The target is the damage-inducible protein DinB from Hyphomicrobiales, possibly a single domain of it. The site is a helical surface with adjoining loops, and the binder is a nanobody of 114 residues.

Target sequence: MSILLQKLYGYHAWANSDLFDKLGTLDQDQHKVELRTAVRLINHSYVVARIFAAHLTGGQHGYTSDNTDETPALDELSAAVTSSDQWYLDYLRGVSPEKLAEAIPFTFTDGDKGYMTREEMLTHVALHGGYHRGEVGRILWQLSVTPPWDTFAVYLHRSEPPRRQQGGKQSIRA

Starting nanobody: DVQLQESGGGLVQAGGSLRLSCAASGSISSFFDTGWWRQAPGKEREFVARISDLGTTGLADSVKGRFTISIDSAENTLALQMNRLKPEDTAVYYCFALWIRFYWGQGTQVTVSS

The two are predicted to dock like this:
């Protein structure tokens, strides 16, 4: 069990949900092109997450590329991402440290060969998600919409408020 | 192409129970998710329940404690056990499977009379 990876995926799930909430506030008719672009970026992250879920478990994923030809509806993608994020949290609760350190050979969707430990795969999926959330944040800025303020440091202090007490002295009167 | 077929809908009095089933053309346990959405007249469709390929389940808040989702591996069917039904549960219930895309069944009507 990796406590850090569990916190990282708690953040990953929170940040994805936060982003979908923000995208849900956009007028879909007024911002159709920008919303489609954002959805396609997140769908790519989702597809990569499902591909690596298959590699982590020795299963199948069915994808022939790193995105889909069809663009899902926002509510469908939100449901799929929420489910995938929960899958990763469930996986992390069950995986042993020995399995996390085990290196797994795999094939990328373009046919290239890969070799990564499970913990490297898990780290990649979270970092990859953050990479594309940043691109969506850029789209939001171009629309004069403030992106969510949802970095990992913010997550840690929101989910574990006593951390602020450890970093600074608090008045005894409270 | 994935094909889904629902059964088990019908008319039931409030407080009653109903069991929906969904048969799939492929192995239900191999999809990323399978589950149920519903749509009441004049409303947008809404999520009801899902079960993942790890066997973990998710339920909408409005049905938690009343509905149970499961897979019958021997019958290769997805089931939704609906207990303590309320009139607001009246809707067309759609089975879904999530693989490389969403696949939907034709829907089955559930009507809960007061």
């Amino acid at each position: 069990m990796s406590i850090l990876l569990q916190k990282l995926y708690g953040y990953h799930a929170w940040a994805n949900s936060d982003l979908f909430d923000k995208l849900g506030t956009l007028d879909q008719d007024q911002h159709k092109v920008e919303l489609r672009t954002a959805v396609r970026l997140i769908n790519h992250s989702y597809v990569v997450a499902r591909i690596f879920a298959a590699h982590l478990t020795g299963g199948q994923h069915g994808y022939t590329s790193d995105n889909t030809d069809e663009t899902p509806a926002l509510d469908e993608l939100s449901a799929a991402v929420t489910s995938s994020d929960q899958w990763y949290l469930d996986y992390l609760r069950g995986v042993s440290p020995e399995k996390l350190a085990e290196a797994i050979p795999f094939t990328f969707t373009d046919g290239d060969k890969g070799y990564m430990t499970r913990e490297e795969m898990l780290t990649h999926v979270a970092l990859h998600g953050g990479y594309h959330r940043g691109e969506v944040g850029r789209i939001l800025w171009q629309l004069s919409v403030t992106p969510p303020w949802d970095t990992f440091a913010v997550y840690l202090h929101r989910s574990e408020p006593p951390r602020r007490q450890q970093g600074g002295k608090q008045s005894i009167r409270a | 192409d994935v094909q889904l077929q629902e059964s088990g809908g019908g008319l039931v009095q409030a407080g009653g129970s109903l069991r929906l089933s969904c048969a799939a053309s492929g192995s239900i346990s191999s999809f990323f998710d399978t589950g149920w959405w519903r749509q009441a007249p004049g409303k947008e469709r809404e999520f009801v329940a899902r079960i993942s390929d790890l066997g973990t389940t998710g339920l909408a808040d409005s049905v938690k404690g009343r509905f149970t989702i499961s897979i019958d591996s021997a019958e290769n069917t997805l089931a939704l056990q609906m207990n303590r039904l309320k009139p607001e549960d009246t809707a067309v219930y759609y089975c879904f499977a999530l693989w490389i895309r969403f696949y939907w069944g034709q829907g089955t009507q559930v009507t809960v009379s007061s």

Numbering runs sequentially along each chain and follows no antibody scheme. All structures and outcomes here are computed, not measured. Each trial changes the template, the best nanobody so far.

Trial 1 makes I100T in CDR3, where isoleucine rests against target G62 and Y63. The change is predicted to benefit binding and is kept. Threonine holds both contacts, while binder W37 gains target D75 and binder W99 gains target Q60. A smaller, more polar side chain may suit this loop.

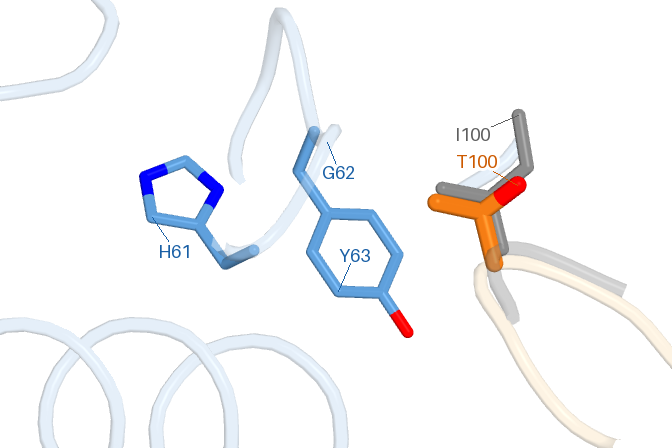
I100T beside target H61, G62 and Y63, with the old side chain gray, the new one orange and target residues blue. In every panel, a dashed line is a polar contact in that particular model; the discussion ignores those that don't recur across predictions.

Trial 2 makes W99H in CDR3, replacing a tryptophan that lies along target Q60, H61 and G62. With this change, the modelled complex is far less stable. Histidine only grazes target Y46, H61 and Y63, and binder F32 loses its loop contacts. The smaller, more polar ring probably covers the loop poorly.

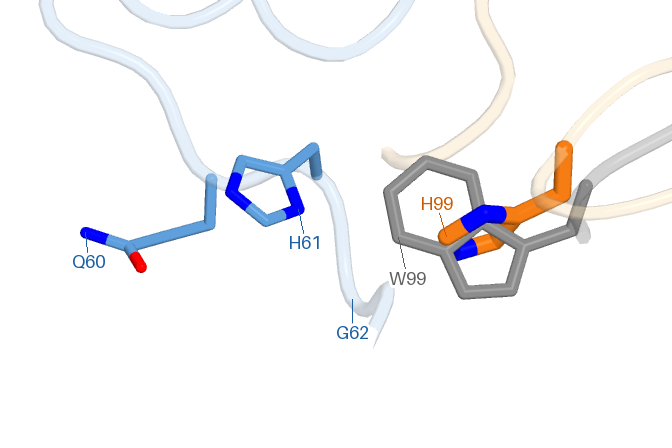
W99H beside target Q60, H61 and G62.

Trial 3 pairs D33S in CDR1 with R50L in CDR2. Both old residues meet target S83, the aspartate through a hydrogen bond. Applied to the template, the pair is predicted to strongly disfavor binding. The variant cannot be placed reliably, and neither change can be blamed alone.

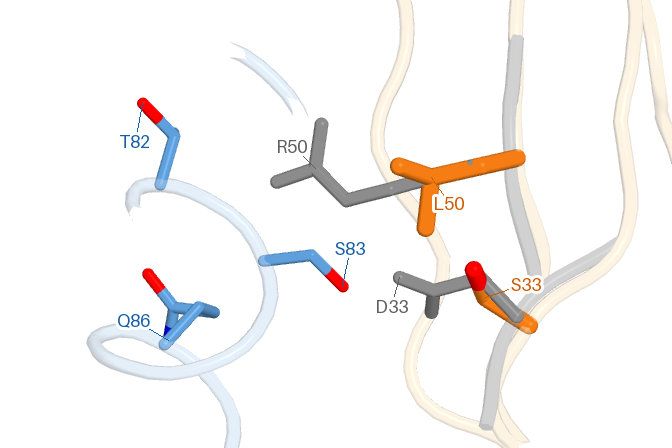
D33S and R50L, overlaid on the template's pose, near target T82, S83 and Q86.

Trial 4 makes L98P in CDR3, where leucine touches target A80. The mutant is expected to bind more avidly and becomes the template. Proline keeps that contact, and binder R50 gains target Q86 and a salt bridge to target D90, although contacts with target D75 and between binder F32 and target Y63 lapse. Proline may stiffen CDR3 in a useful shape.

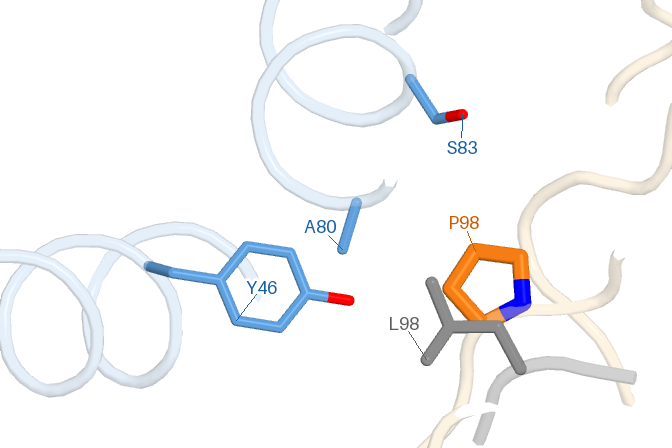
L98P beside target Y46, A80 and S83.

Trial 5 makes L54I in CDR2, where leucine sits against target W87, D90 and Y91. This binder is predicted to bind less avidly than the template. Isoleucine keeps both aromatic neighbors but misses target D90, and binder D33 loses its hydrogen bond to target S83. Branching nearer the backbone may spoil the fit.

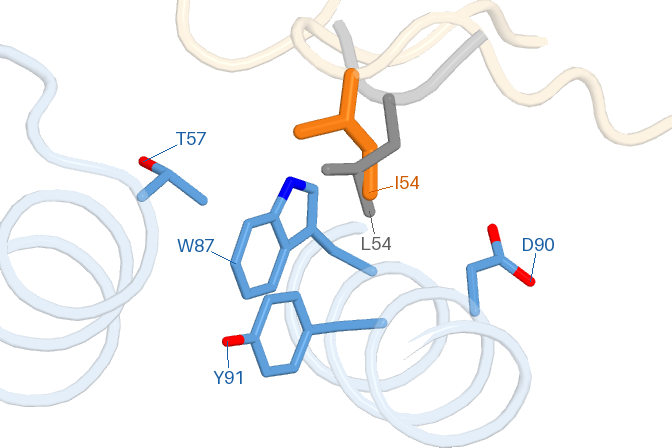
L54I beside target T57, W87, D90 and Y91.

Trial 6 replaces the same leucine through L54R. If this change is made, predicted binding is far poorer. Arginine merely brushes target T57, W87 and Y91, suggesting that a long, charged chain cannot reproduce leucine's compact hydrophobic packing.

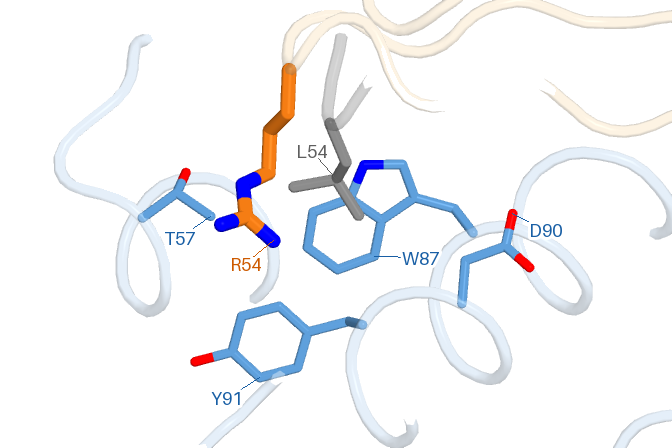
L54R beside target T57, W87, D90 and Y91.

Trial 7 combines F32Y in CDR1 with T56S in CDR2. The phenylalanine touches target R50, and the threonine hydrogen-bonds to target D90. The pair is predicted to be detrimental to binding. Serine preserves that bond, but tyrosine finds no lasting contact. The bond from binder D33 to target S83 disappears, while the backbone of binder P98 gains one to target Y46. The tyrosine looks the likelier cause, though it is not tested alone.

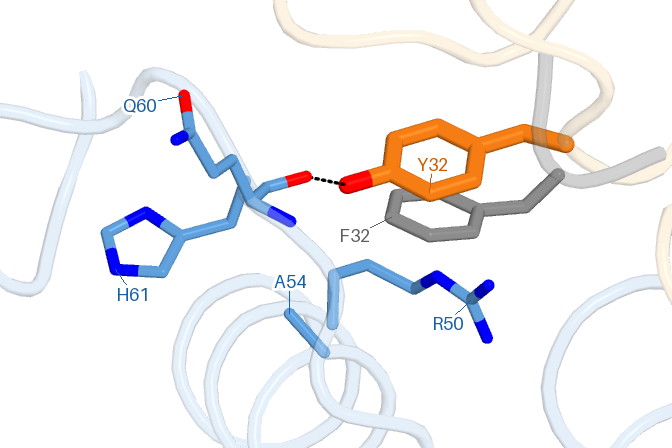
F32Y beside target R50, A54, Q60 and H61.

Trial 8 makes W99I, where tryptophan now lies against target H61 and forms a backbone hydrogen bond to target Y63. With isoleucine, the complex is expected to be much less stable. The backbone bond survives but the packing goes, which points to a need for a broad aromatic face.

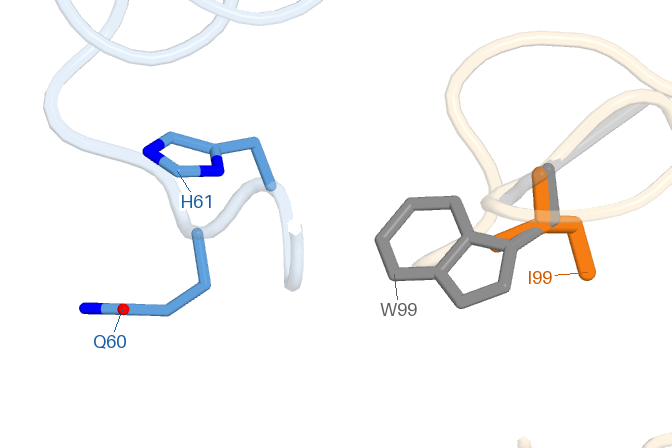
W99I beside target Q60 and H61.

Trial 9 makes S52Y in CDR2, where serine only just reaches target W87. In the prediction, this change strongly disfavors binding. No dependable pose emerges, so contacts offer no explanation, though there may be too little room for a ring.

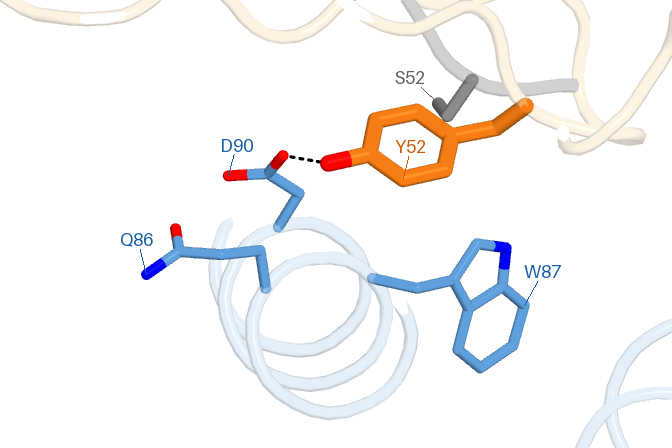
S52Y beside target Q86, W87 and D90.

Trial 10 joins F32W and S52G, at positions that respectively contact target R50 and skim target W87. The mutant is expected to bind far less avidly than the template. Tryptophan still meets target R50, while glycine has no steady partner. New polar contacts form with target R50 and Y46, but the hydrogen bonds to target S83 and D90 vanish. Either added bulk or a looser CDR2 could be responsible.

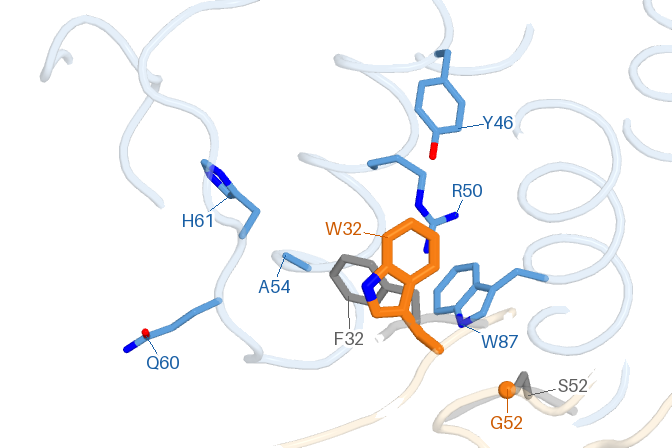
F32W and S52G among target Y46, R50, H61 and W87.

Trial 11 combines D33S and W99Y. The aspartate hydrogen-bonds to target S83, and the tryptophan engages target H61 and Y63. The binder with both is predicted to bind more avidly, and both are carried forward. Tyrosine retains the packing and the backbone bond, so it seems an adequate aromatic replacement. Serine scarcely reaches target S83, and binder R50 loses its salt bridge to target D90. These contacts do not explain the gain, and neither change earns the credit alone.

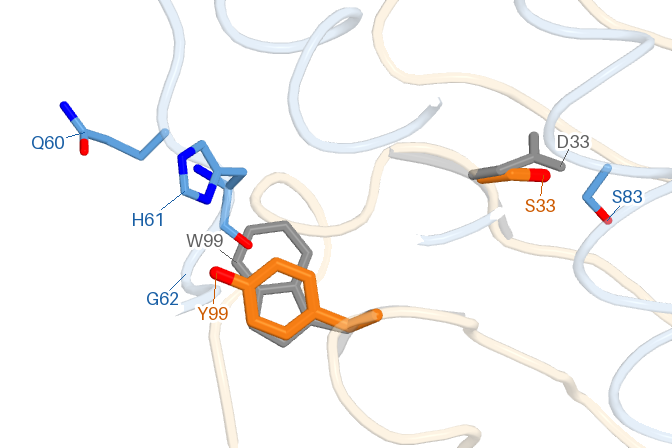
W99Y and D33S with target Q60, H61, G62 and S83.

Trial 12 makes F96L in CDR3, where phenylalanine covers target A79 and A80. With leucine there, computed binding is much poorer. Only a faint touch on target A79 remains, and binder W104 loses its hydrogen bond to target E76. The small alanines probably leave a flat patch that a phenyl ring covers better.

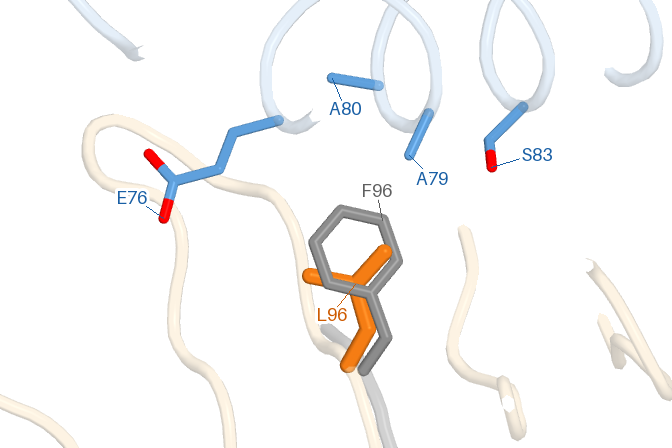
F96L beside target E76, A79, A80 and S83.

Trial 13 pairs F32M with R50Q. In this template, binder F32 nestles among target Y46, R50, S83, S84 and W87, and binder R50 touches target Q86. The pair is predicted to be highly detrimental to binding. The nanobody adopts a different pose, with methionine on target Q6 and K7, and glutamine against target P162 and bonded to the backbone of target S159. One or both old residues presumably help hold the original pose.

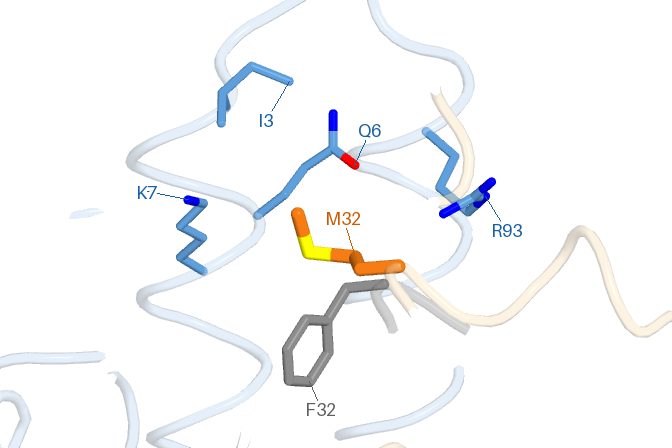
F32M near target I3, Q6, K7 and R93, with the template laid onto the variant's pose.

Trial 14 combines T56S and F96D, altering the partners of target D90 and of target A79 and A80. With both, the modelled complex is far less stable. It has no trustworthy pose. A charge on the alanine patch is a plausible cause, but the serine may contribute.

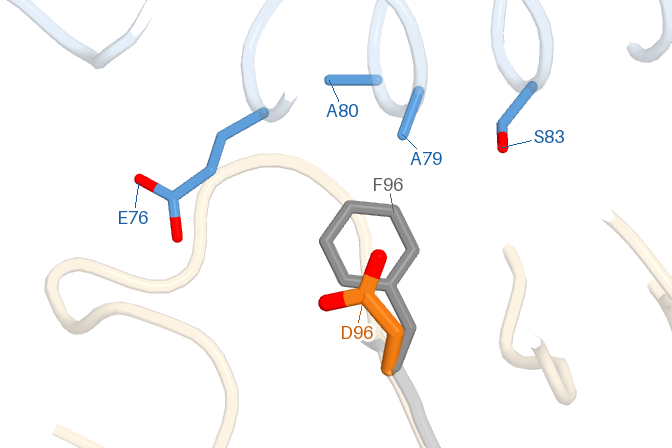
F96D, overlaid on the template's pose, near target E76, A79, A80 and S83.

Trial 15 makes F102D in CDR3, where phenylalanine lies among target Y46, P72, E76, L77 and A80. Applied to the template, it is predicted to disfavor binding sharply. The nanobody finds no convincing placement, probably because aspartate brings a negative charge into a largely nonpolar patch beside target E76.

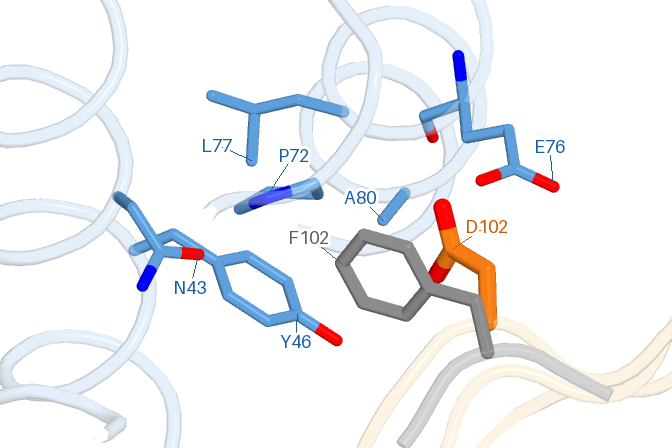
F102D, overlaid on the template's pose, near target Y46, P72, E76, L77 and A80.

Trial 16 replaces the same phenylalanine through F102L. This mutant is expected to bind about as the template does, and the template stays unchanged. Leucine keeps target P72, E76 and A80 while giving up target Y46 and L77. Hydrophobic bulk appears to matter more here than aromaticity.

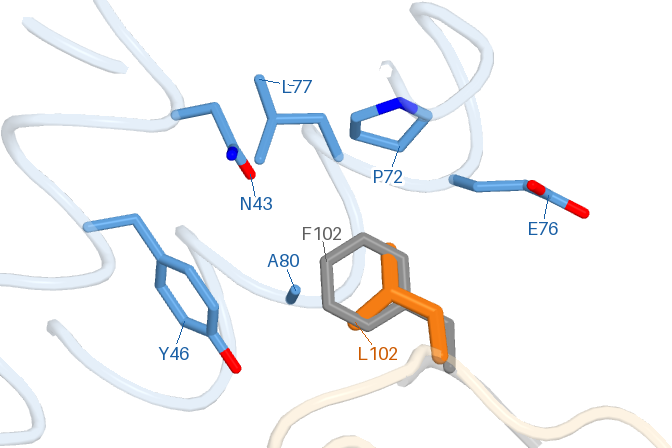
F102L beside target Y46, P72, E76, L77 and A80.

Trial 17 combines F96H and F102W, replacing the rings on the target's alanine patch and beside target P72 and L77. This binder is predicted to bind far less avidly than the template. Its pose is too uncertain to interpret. Histidine may be too polar or tryptophan too large, and the trial cannot separate the two.

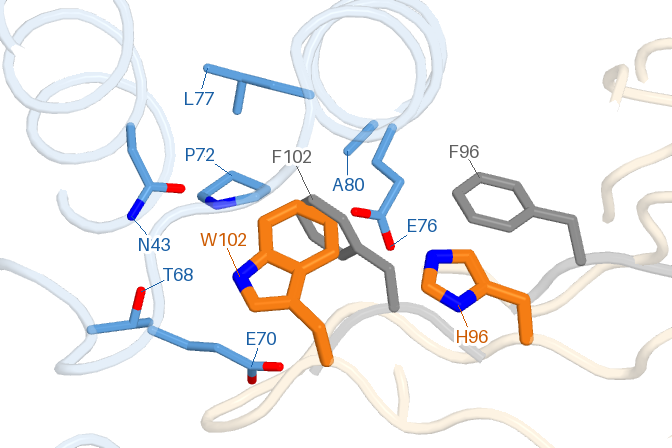
F96H and F102W near target P72, E76, L77 and A80.

The best design carries D33S, L98P, W99Y and I100T. Its predicted binding is far better than that of the start, and its interface is modelled with confidence.

Final nanobody: DVQLQESGGGLVQAGGSLRLSCAASGSISSFFSTGWWRQAPGKEREFVARISDLGTTGLADSVKGRFTISIDSAENTLALQMNRLKPEDTAVYYCFAPYTRFYWGQGTQVTVSS

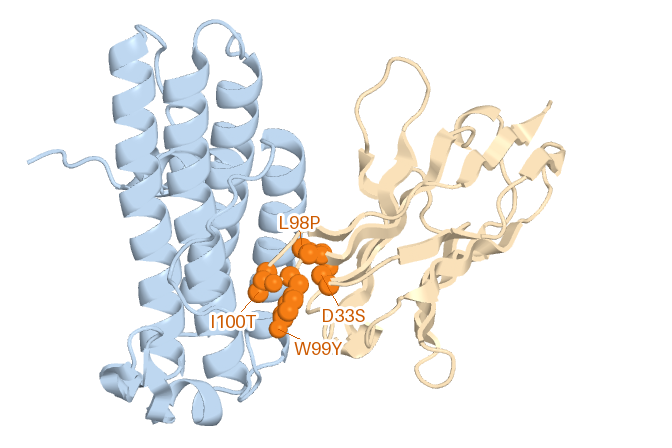
The final complex, with the target pale blue, the binder pale orange and side chains that differ from the start as orange spheres.

The predictions favor a binder that lays well-fitted hydrophobic side chains on the target's helices. Binder F96 covers target A79 and A80, phenylalanine or leucine at binder position 102 sits by target P72 and E76, and binder L54 meets target W87 and Y91. Binder F32, among target Y46, R50 and W87, also seems worth keeping, although it is only ever changed alongside another residue. Hydrogen bonds from binder D53, T56 and W104 reach target W87, D90 and E76, respectively.

Toward the target loop from H61 to Y63, the favored CDR3 has a large aromatic at 99 and threonine at 100, preceded by proline at 98. Tyrosine at 99 is supported only together with serine at 33. The predictions argue against histidine or isoleucine at binder position 99, isoleucine or arginine at 54, tyrosine at 52, aspartate at 102, and giving up the phenyl ring at 96.